Biochemist: The target is 2-amino-4-hydroxy-6-hydroxymethyldihydropteridine pyrophosphokinase from Hahella.

Target sequence: MTICYVGLGSNLSQPEQQLRQALSALKDISGVQLLQASSLYRSAPLGAPDQPWYVNAVAQLETSLEPLALLRELQTIENSQGRVRQGERWSPRTLDLDLLLFGEQTIDSEALTVPHYAMHERNFVIFPLAEIAPSCVIPGIGSISALLATLPQEGIERME

Starting minibinder sequence: SERRRLVREQLKIARAEFKFQSKLAEVYKANGDYPKKGPLRTEEDQLDFLAYLEAVIKRLEAEL

The predicted pose of the binder on its target:
Amino acid sequence: MTICYVGLGSNLSQPEQQLRQALSALKDISGVQLLQASSLYRSAPLGAPDQPWYVNAVAQLETSLEPLALLRELQTIENSQGRVRQGERWSPRTLDLDLLLFGEQTIDSEALTVPHYAMHERNFVIFPLAEIAPSCVIPGIGSISALLATLPQEGIERME
Amino acid sequence: SERRRLVREQLKIARAEFKFQSKLAEVYKANGDYPKKGPLRTEEDQLDFLAYLEAVIKRLEAEL
Repeated sequence: MTICYVGLGSNLSQPEQQLRQALSALKDISGVQLLQASSLYRSAPLGAPDQPWYVNAVAQLETSLEPLALLRELQTIENSQGRVRQGERWSPRTLDLDLLLFGEQTIDSEALTVPHYAMHERNFVIFPLAEIAPSCVIPGIGSISALLATLPQEGIERME
Repeated sequence: SERRRLVREQLKIARAEFKFQSKLAEVYKANGDYPKKGPLRTEEDQLDFLAYLEAVIKRLEAEL
């Protein structure tokens, strides 16, 4: 059993409901237990005053799945919540699920990069993660508390 | 006005991001330990992104 963290984000089609639905779907994955989830956060799209904000959260899971098997389950959830769009393959999606951390593993393959390659630069990942895992250390990067101290507080707000 | 309020909010956000990214680029250069994945792996990539952020800031300032 391995502790892992998943980032959740949406800015289309009732993003709060999308995240709550995704959290419920995570509980249904065989070999996965949802241990806790952060509050929901709103985060700003950069340089676009008129665009809707994202809603973000982080989930803490315990899993018996291998990293790639878990990744495939996350992709299934994304697809079921409207990831597939008519037209462009890279179209905006109603839900993004990112594998952030998988125990203390470092994975560097074409299919998967863990720790997530950009998480240390994203306040919409680090703020929710710090809420539920304040003592977390990202392999090869550093502590969540140190990152939280350096990331901008502008453009992210805890909801509720 | 409402537009001006939204522009000021976005300007604050863009300035904070520029400051953060400037500091991060300095740390990567000082340590020589650049990211191995993603769009900002080299000093050139990082300077290009900083230039992009600067342009965003100037555009928002011009709306005020």

Structural biologist: All the structures and binding effects we discuss come from computational prediction, not from measurement.

Biochemist: What does E9D/Y28R do in the binder's first helix?

Structural biologist: It underperforms the starting design in silico. Originally, E9 rests against target W53, near the like-charged E157, and Y28 hydrogen-bonds to target H120 and E121. The variant has no reliable placement, so its contacts are unknown and neither substitution can be singled out.

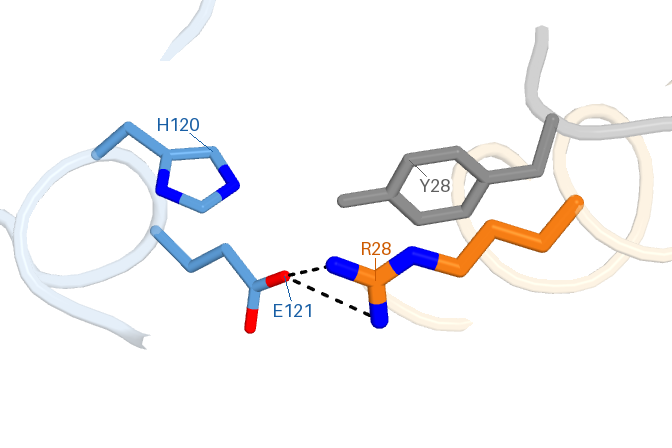
Y28R near target H120 and E121, with the old side chain gray, the new one orange and target residues blue. Here and below, any dashes link polar atoms that lie close in one sampled model; the text goes by what most predictions agree on, which may be fewer bonds.

Biochemist: And K37R, in the binder's loop?

Structural biologist: Predicted affinity is lower. K37 forms a salt bridge with target D108, hydrogen-bonds to the S109 backbone and lies against T113 and Y117. Arginine keeps the charge, but its broader tip may fit poorly. That is tentative, since this variant's position is uncertain too.

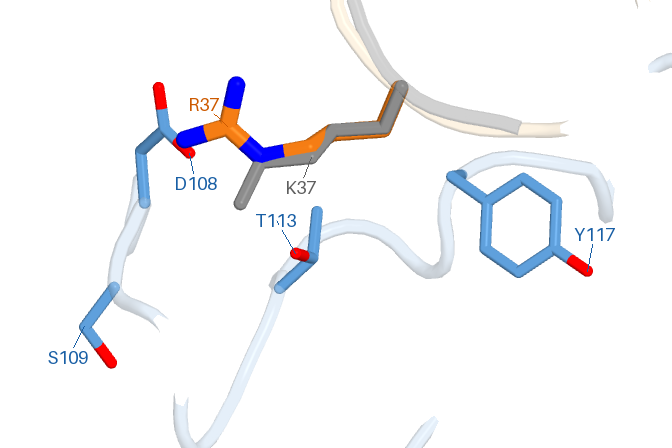
K37R, laid onto the earlier design's pose, with target D108, S109, T113 and Y117.

Biochemist: How about Q10I/K12Y in helix 1?

Structural biologist: That underperforms by a wide margin in silico, with no dependable binding arrangement. Binder Q10 hydrogen-bonds to the target backbone at P45, G47 and A48, while K12 leans on target E154. Isoleucine cannot make those bonds and tyrosine removes a positive charge beside an acid; either could matter.

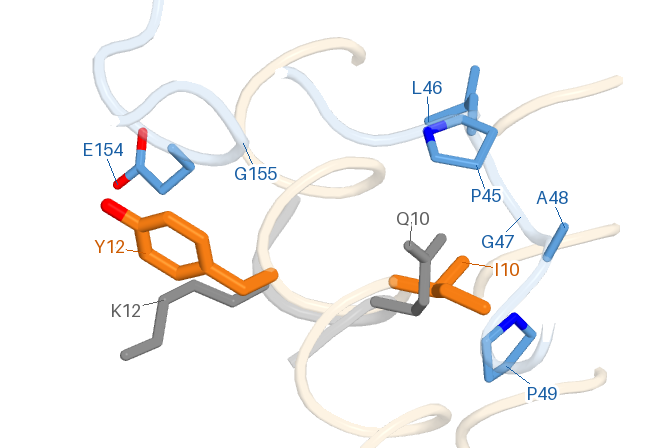
Q10I/K12Y, laid onto the earlier design's pose, with the target's P45–P49 loop, E154 and G155.

Biochemist: What happens with L24N/L60I, one in each helix?

Structural biologist: Predicted affinity is much lower. Binder L24 sits against target E121, and L60 against target P49. Asparagine offers less nonpolar surface and isoleucine branches closer to the backbone, but without a trustworthy model of the complex, the cause stays open.

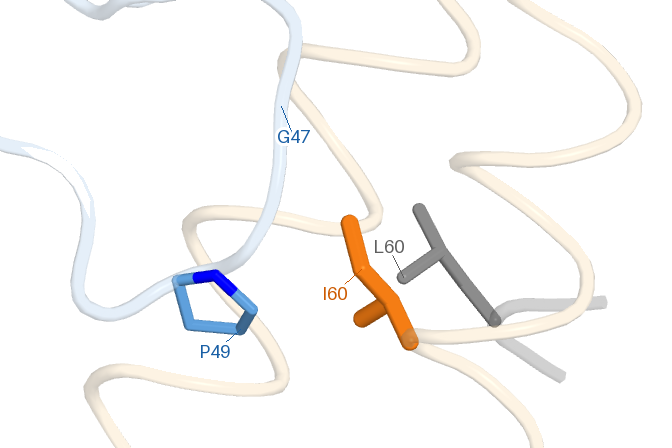
L60I beside target G47 and P49.

Biochemist: And the adjacent pair E9R/Q10H?

Structural biologist: It outperforms the starting design in silico and becomes the working design. Binder R9 still touches target W53 and replaces a likely repulsion from E157 with a salt bridge, although it also nears the positive R42. H10 gives up glutamine's backbone hydrogen bonds and nestles against target P49 and W53, and binder L6 now meets P49. Charge matching and ring packing may both help.

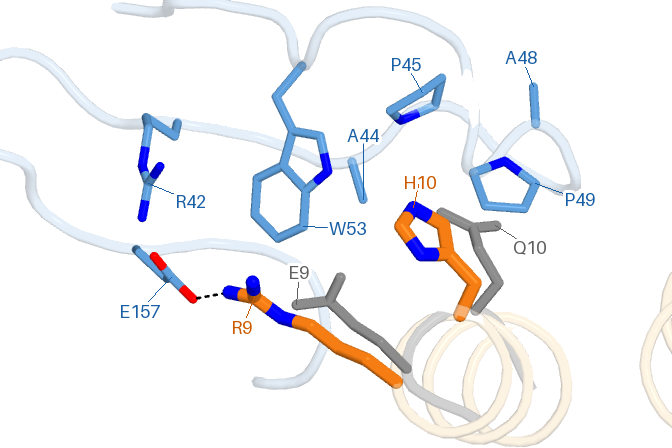
E9R/Q10H among target R42, P49, W53 and E157.

Biochemist: What about K12R/E17W, further along that helix?

Structural biologist: Predicted affinity is much higher, making this the working design. Where binder E17 touched only target L46, W17 spans L46, N123 and P152, and binder Y28 also settles against target E121. R12 merely grazes target E154, which lysine leaned on. A broad ring covering leucine and proline is the likelier explanation, though tryptophan is never tested alone.

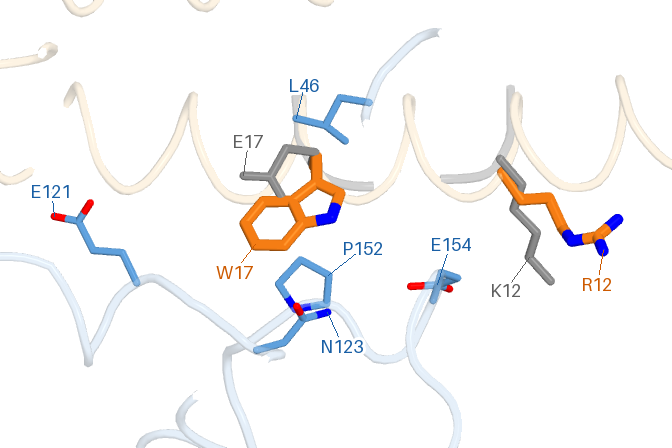
K12R/E17W with target L46, N123, P152 and E154.

Biochemist: How does L53Y/V56A fare in helix 2?

Structural biologist: It underperforms the working design in silico. Binder residue 53 only brushes target L46, whether leucine or tyrosine, while A56 lacks valine's contact with target G47. Binder F49 also loses its packing on target L46, and Y28 its packing on E121. Thinner coverage of the L46 loop may be responsible.

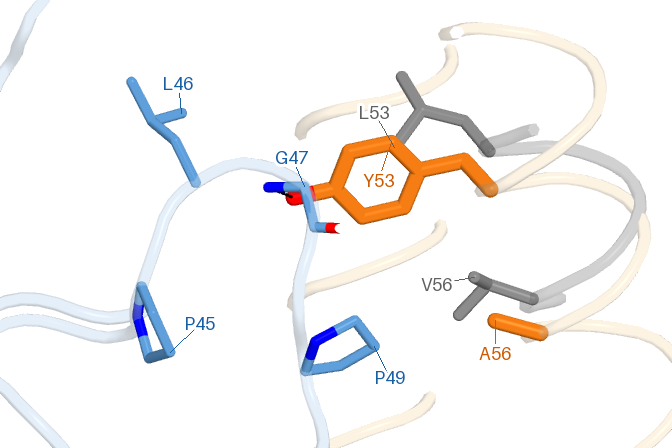
L53Y/V56A beside target P45, L46, G47 and P49.

Biochemist: And L6K/F20N, in helix 1?

Structural biologist: Predicted affinity is far lower. Binder F20 lies across target E121, T150, L151 and P152; asparagine hydrogen-bonds to the T150 backbone but packs only against P152. K6 largely loses leucine's hold on target P49. Other contacts shift both ways, but trading two hydrophobic side chains for polar ones probably costs more than the new bonds repay.

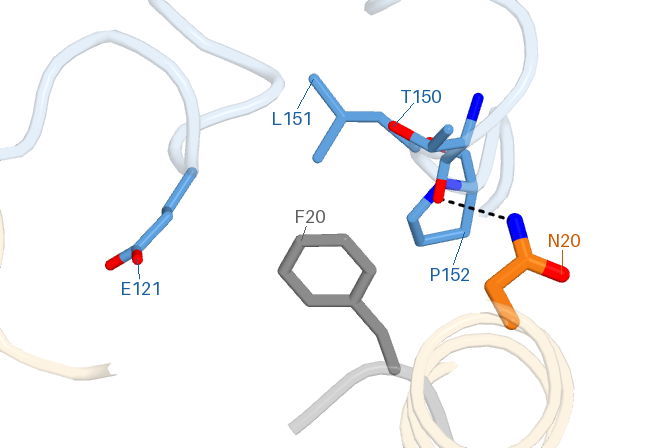
F20N with target E121, T150, L151 and P152.

Biochemist: What comes of I13L/K36H, in helix 1 and the loop?

Structural biologist: In silico, it underperforms heavily. Binder I13 fits among target A44, W53, E154 and G155, whereas leucine meets L46 and E154. H36 exchanges lysine's salt bridge with target D108 for contact with I141. Binder R9 and H10 also leave target W53, and R9 loses its E157 salt bridge. Either altered shape or lost charge could be unsettling the interface.

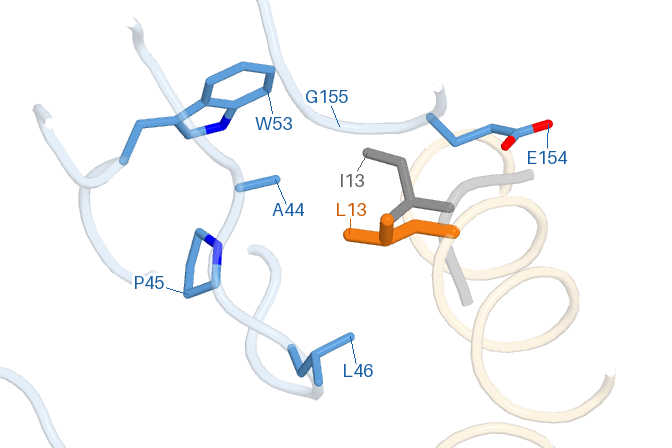
I13L among target A44, L46, W53, E154 and G155.

Biochemist: And K37I alone?

Structural biologist: Predicted affinity is much lower. In the working design, binder K37 hydrogen-bonds to target T113 and the S109 and E110 backbone, and rests on Y117. Isoleucine loses those bonds and only skims the surface, although binder G38 and P39 gain contacts with target Y117. Given the arginine result, this site seems to suit lysine's slender chain and amino tip specifically.

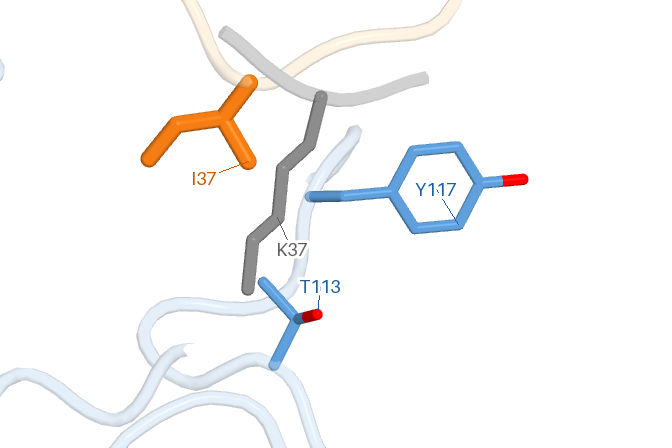
K37I near target T113 and Y117, with the old binder laid onto the new pose.

Biochemist: What does Y28L do in helix 1?

Structural biologist: The variant underperforms in silico. Tyrosine hydrogen-bonds to target H120 and E121 and lies against E121, while leucine makes no lasting contact. This isolated substitution suggests that the ring's reach and its hydroxyl are useful here.

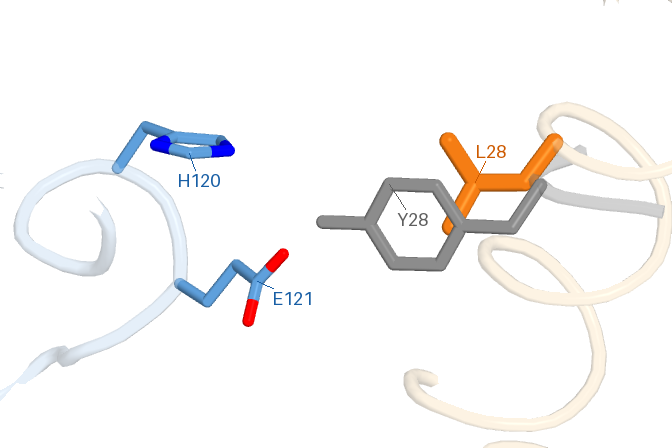
Y28L beside target H120 and E121.

Biochemist: How about F20W/V56R, across the two helices?

Structural biologist: Here predicted affinity is far lower. Binder W20 keeps phenylalanine's partners and adds a hydrogen bond to the target's E121 backbone. R56 touches target P49 in place of G47. Binder Y52 gains contacts on that loop, but L6 and H10 lose P49, and R3 loses its salt bridge with target D50. The long arginine may be crowding them out.

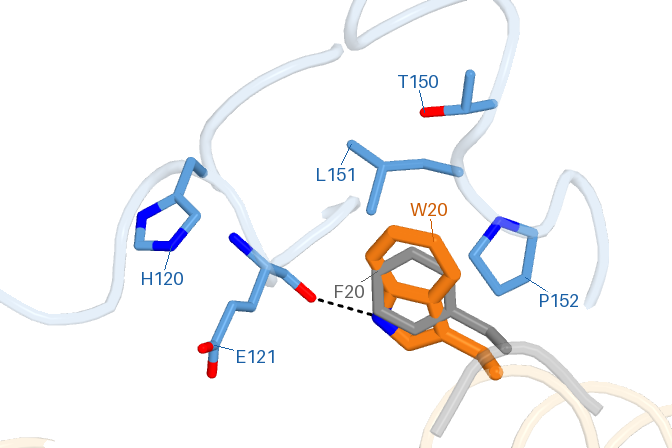
F20W with target H120, E121 and T150–P152.

Biochemist: And F20W/F49Y?

Structural biologist: Predicted affinity is essentially unchanged, so the working design stays. Binder W20 makes the same extra hydrogen bond, but Y49 has less contact with target L46 than phenylalanine had, and binder W17 loses target N123. Tryptophan appears tolerated at 20, which casts suspicion on V56R in the previous variant without proving it responsible.

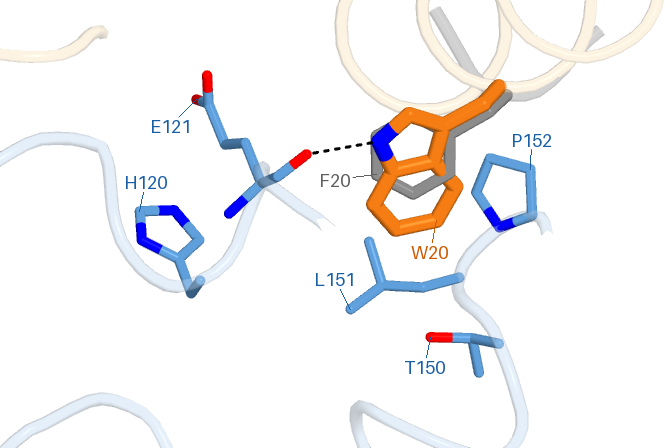
F20W beside target E121, T150, L151 and P152.

Biochemist: What about G38V, in the loop?

Structural biologist: It underperforms badly in silico. Binder G38 scarcely touches target Y117, while valine, along with binder P35, meets target I141. Binder R41 gains a salt bridge with target E121, but H10, I13 and Y28 lose packing against target W53, A44 and E121, respectively. Glycine may allow a loop shape that keeps helix 1 seated.

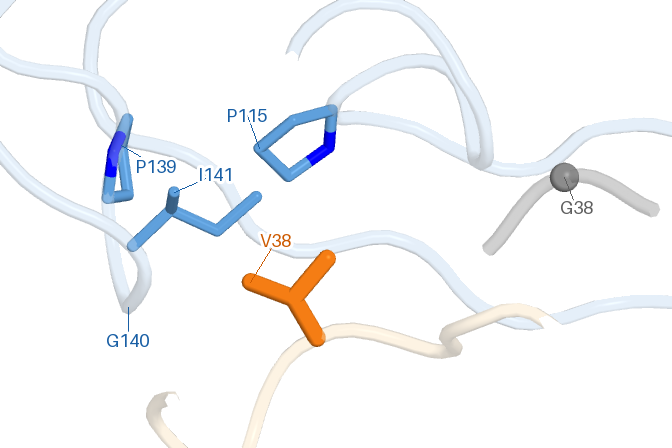
G38V near target P115 and P139–I141, with the old binder laid onto the new pose.

Biochemist: And Q21R, in helix 1?

Structural biologist: Predicted affinity is higher, and this becomes the working design. Glutamine had no stable target partner, whereas arginine forms a salt bridge with target E121. That pairing plausibly outweighs the hydrogen bond binder K37 loses to the target's E110 backbone.

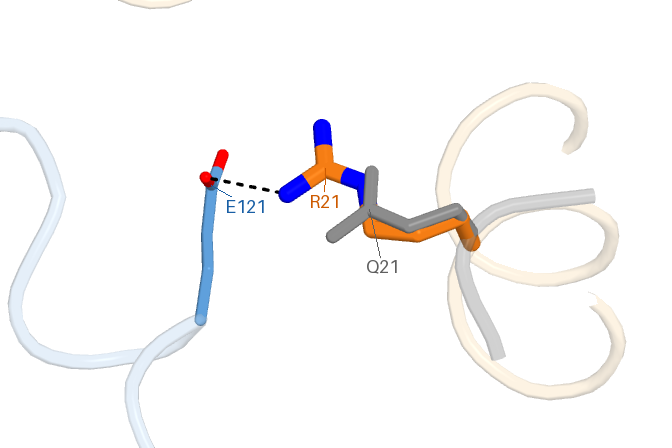
Q21R beside target E121.

Biochemist: What happens with R21H/Y34F?

Structural biologist: It underperforms the working design in silico. Histidine, shorter and mostly neutral, loses the salt bridge and hardly reaches target E121. Binder loop residue 34 has no persistent target contact in either form. The missing bridge is the likeliest cause, though contacts shift elsewhere and Y34F could act indirectly.

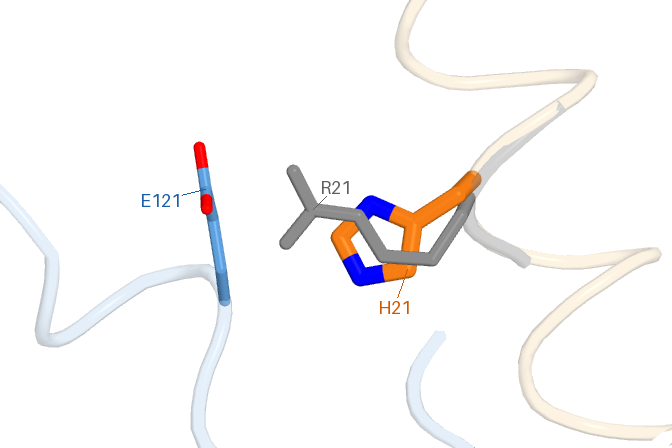
R21H beside target E121.

Biochemist: Which design comes out best overall?

Structural biologist: The one carrying E9R/Q10H/K12R/E17W/Q21R. It far outperforms the starting design in silico, and its interface is modelled with confidence.

Its sequence: SERRRLVRRHLRIARAWFKFRSKLAEVYKANGDYPKKGPLRTEEDQLDFLAYLEAVIKRLEAEL

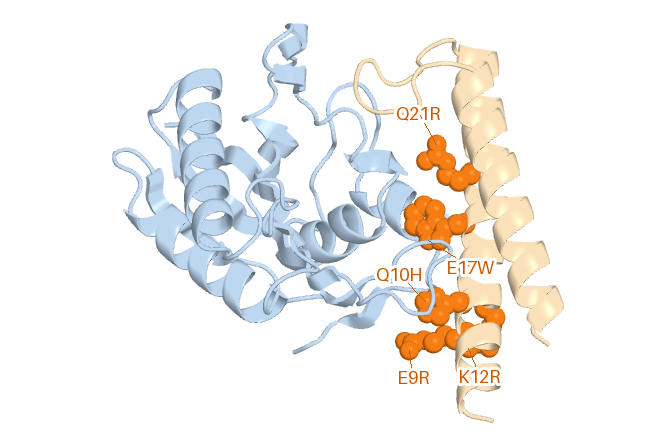
The whole final complex, with the target pale blue, the binder pale orange and side chains that differ from the start as orange spheres.

Biochemist: So what does this target want from a binder?

Structural biologist: The predictions favor broad packing from helix 1, with charges and hydrogen bonds around it. Binder I13 fits by target A44 and W53, W17 covers target L46 and P152, and an aromatic ring at 20 lies across target T150–P152. Binder L6, H10, F49, V56 and L60 line the target's L46–P49 loop.

Positive side chains suit the acidic sites: binder R3, R9, R21 and K36 pair with target D50, E157, E121 and D108, respectively. Binder Y28 supplies hydrogen bonds to target H120 and E121, and K37 to target S109 and T113.

The predictions argue against arginine or isoleucine at binder position 37, leucine at 28 and valine in place of G38. Less certainly, since these substitutions come in pairs, they disfavor polar replacements for binder L6, F20 and L24, leucine at 13, and alanine or arginine at 56. New contacts tend not to pay when established ones are lost across the interface.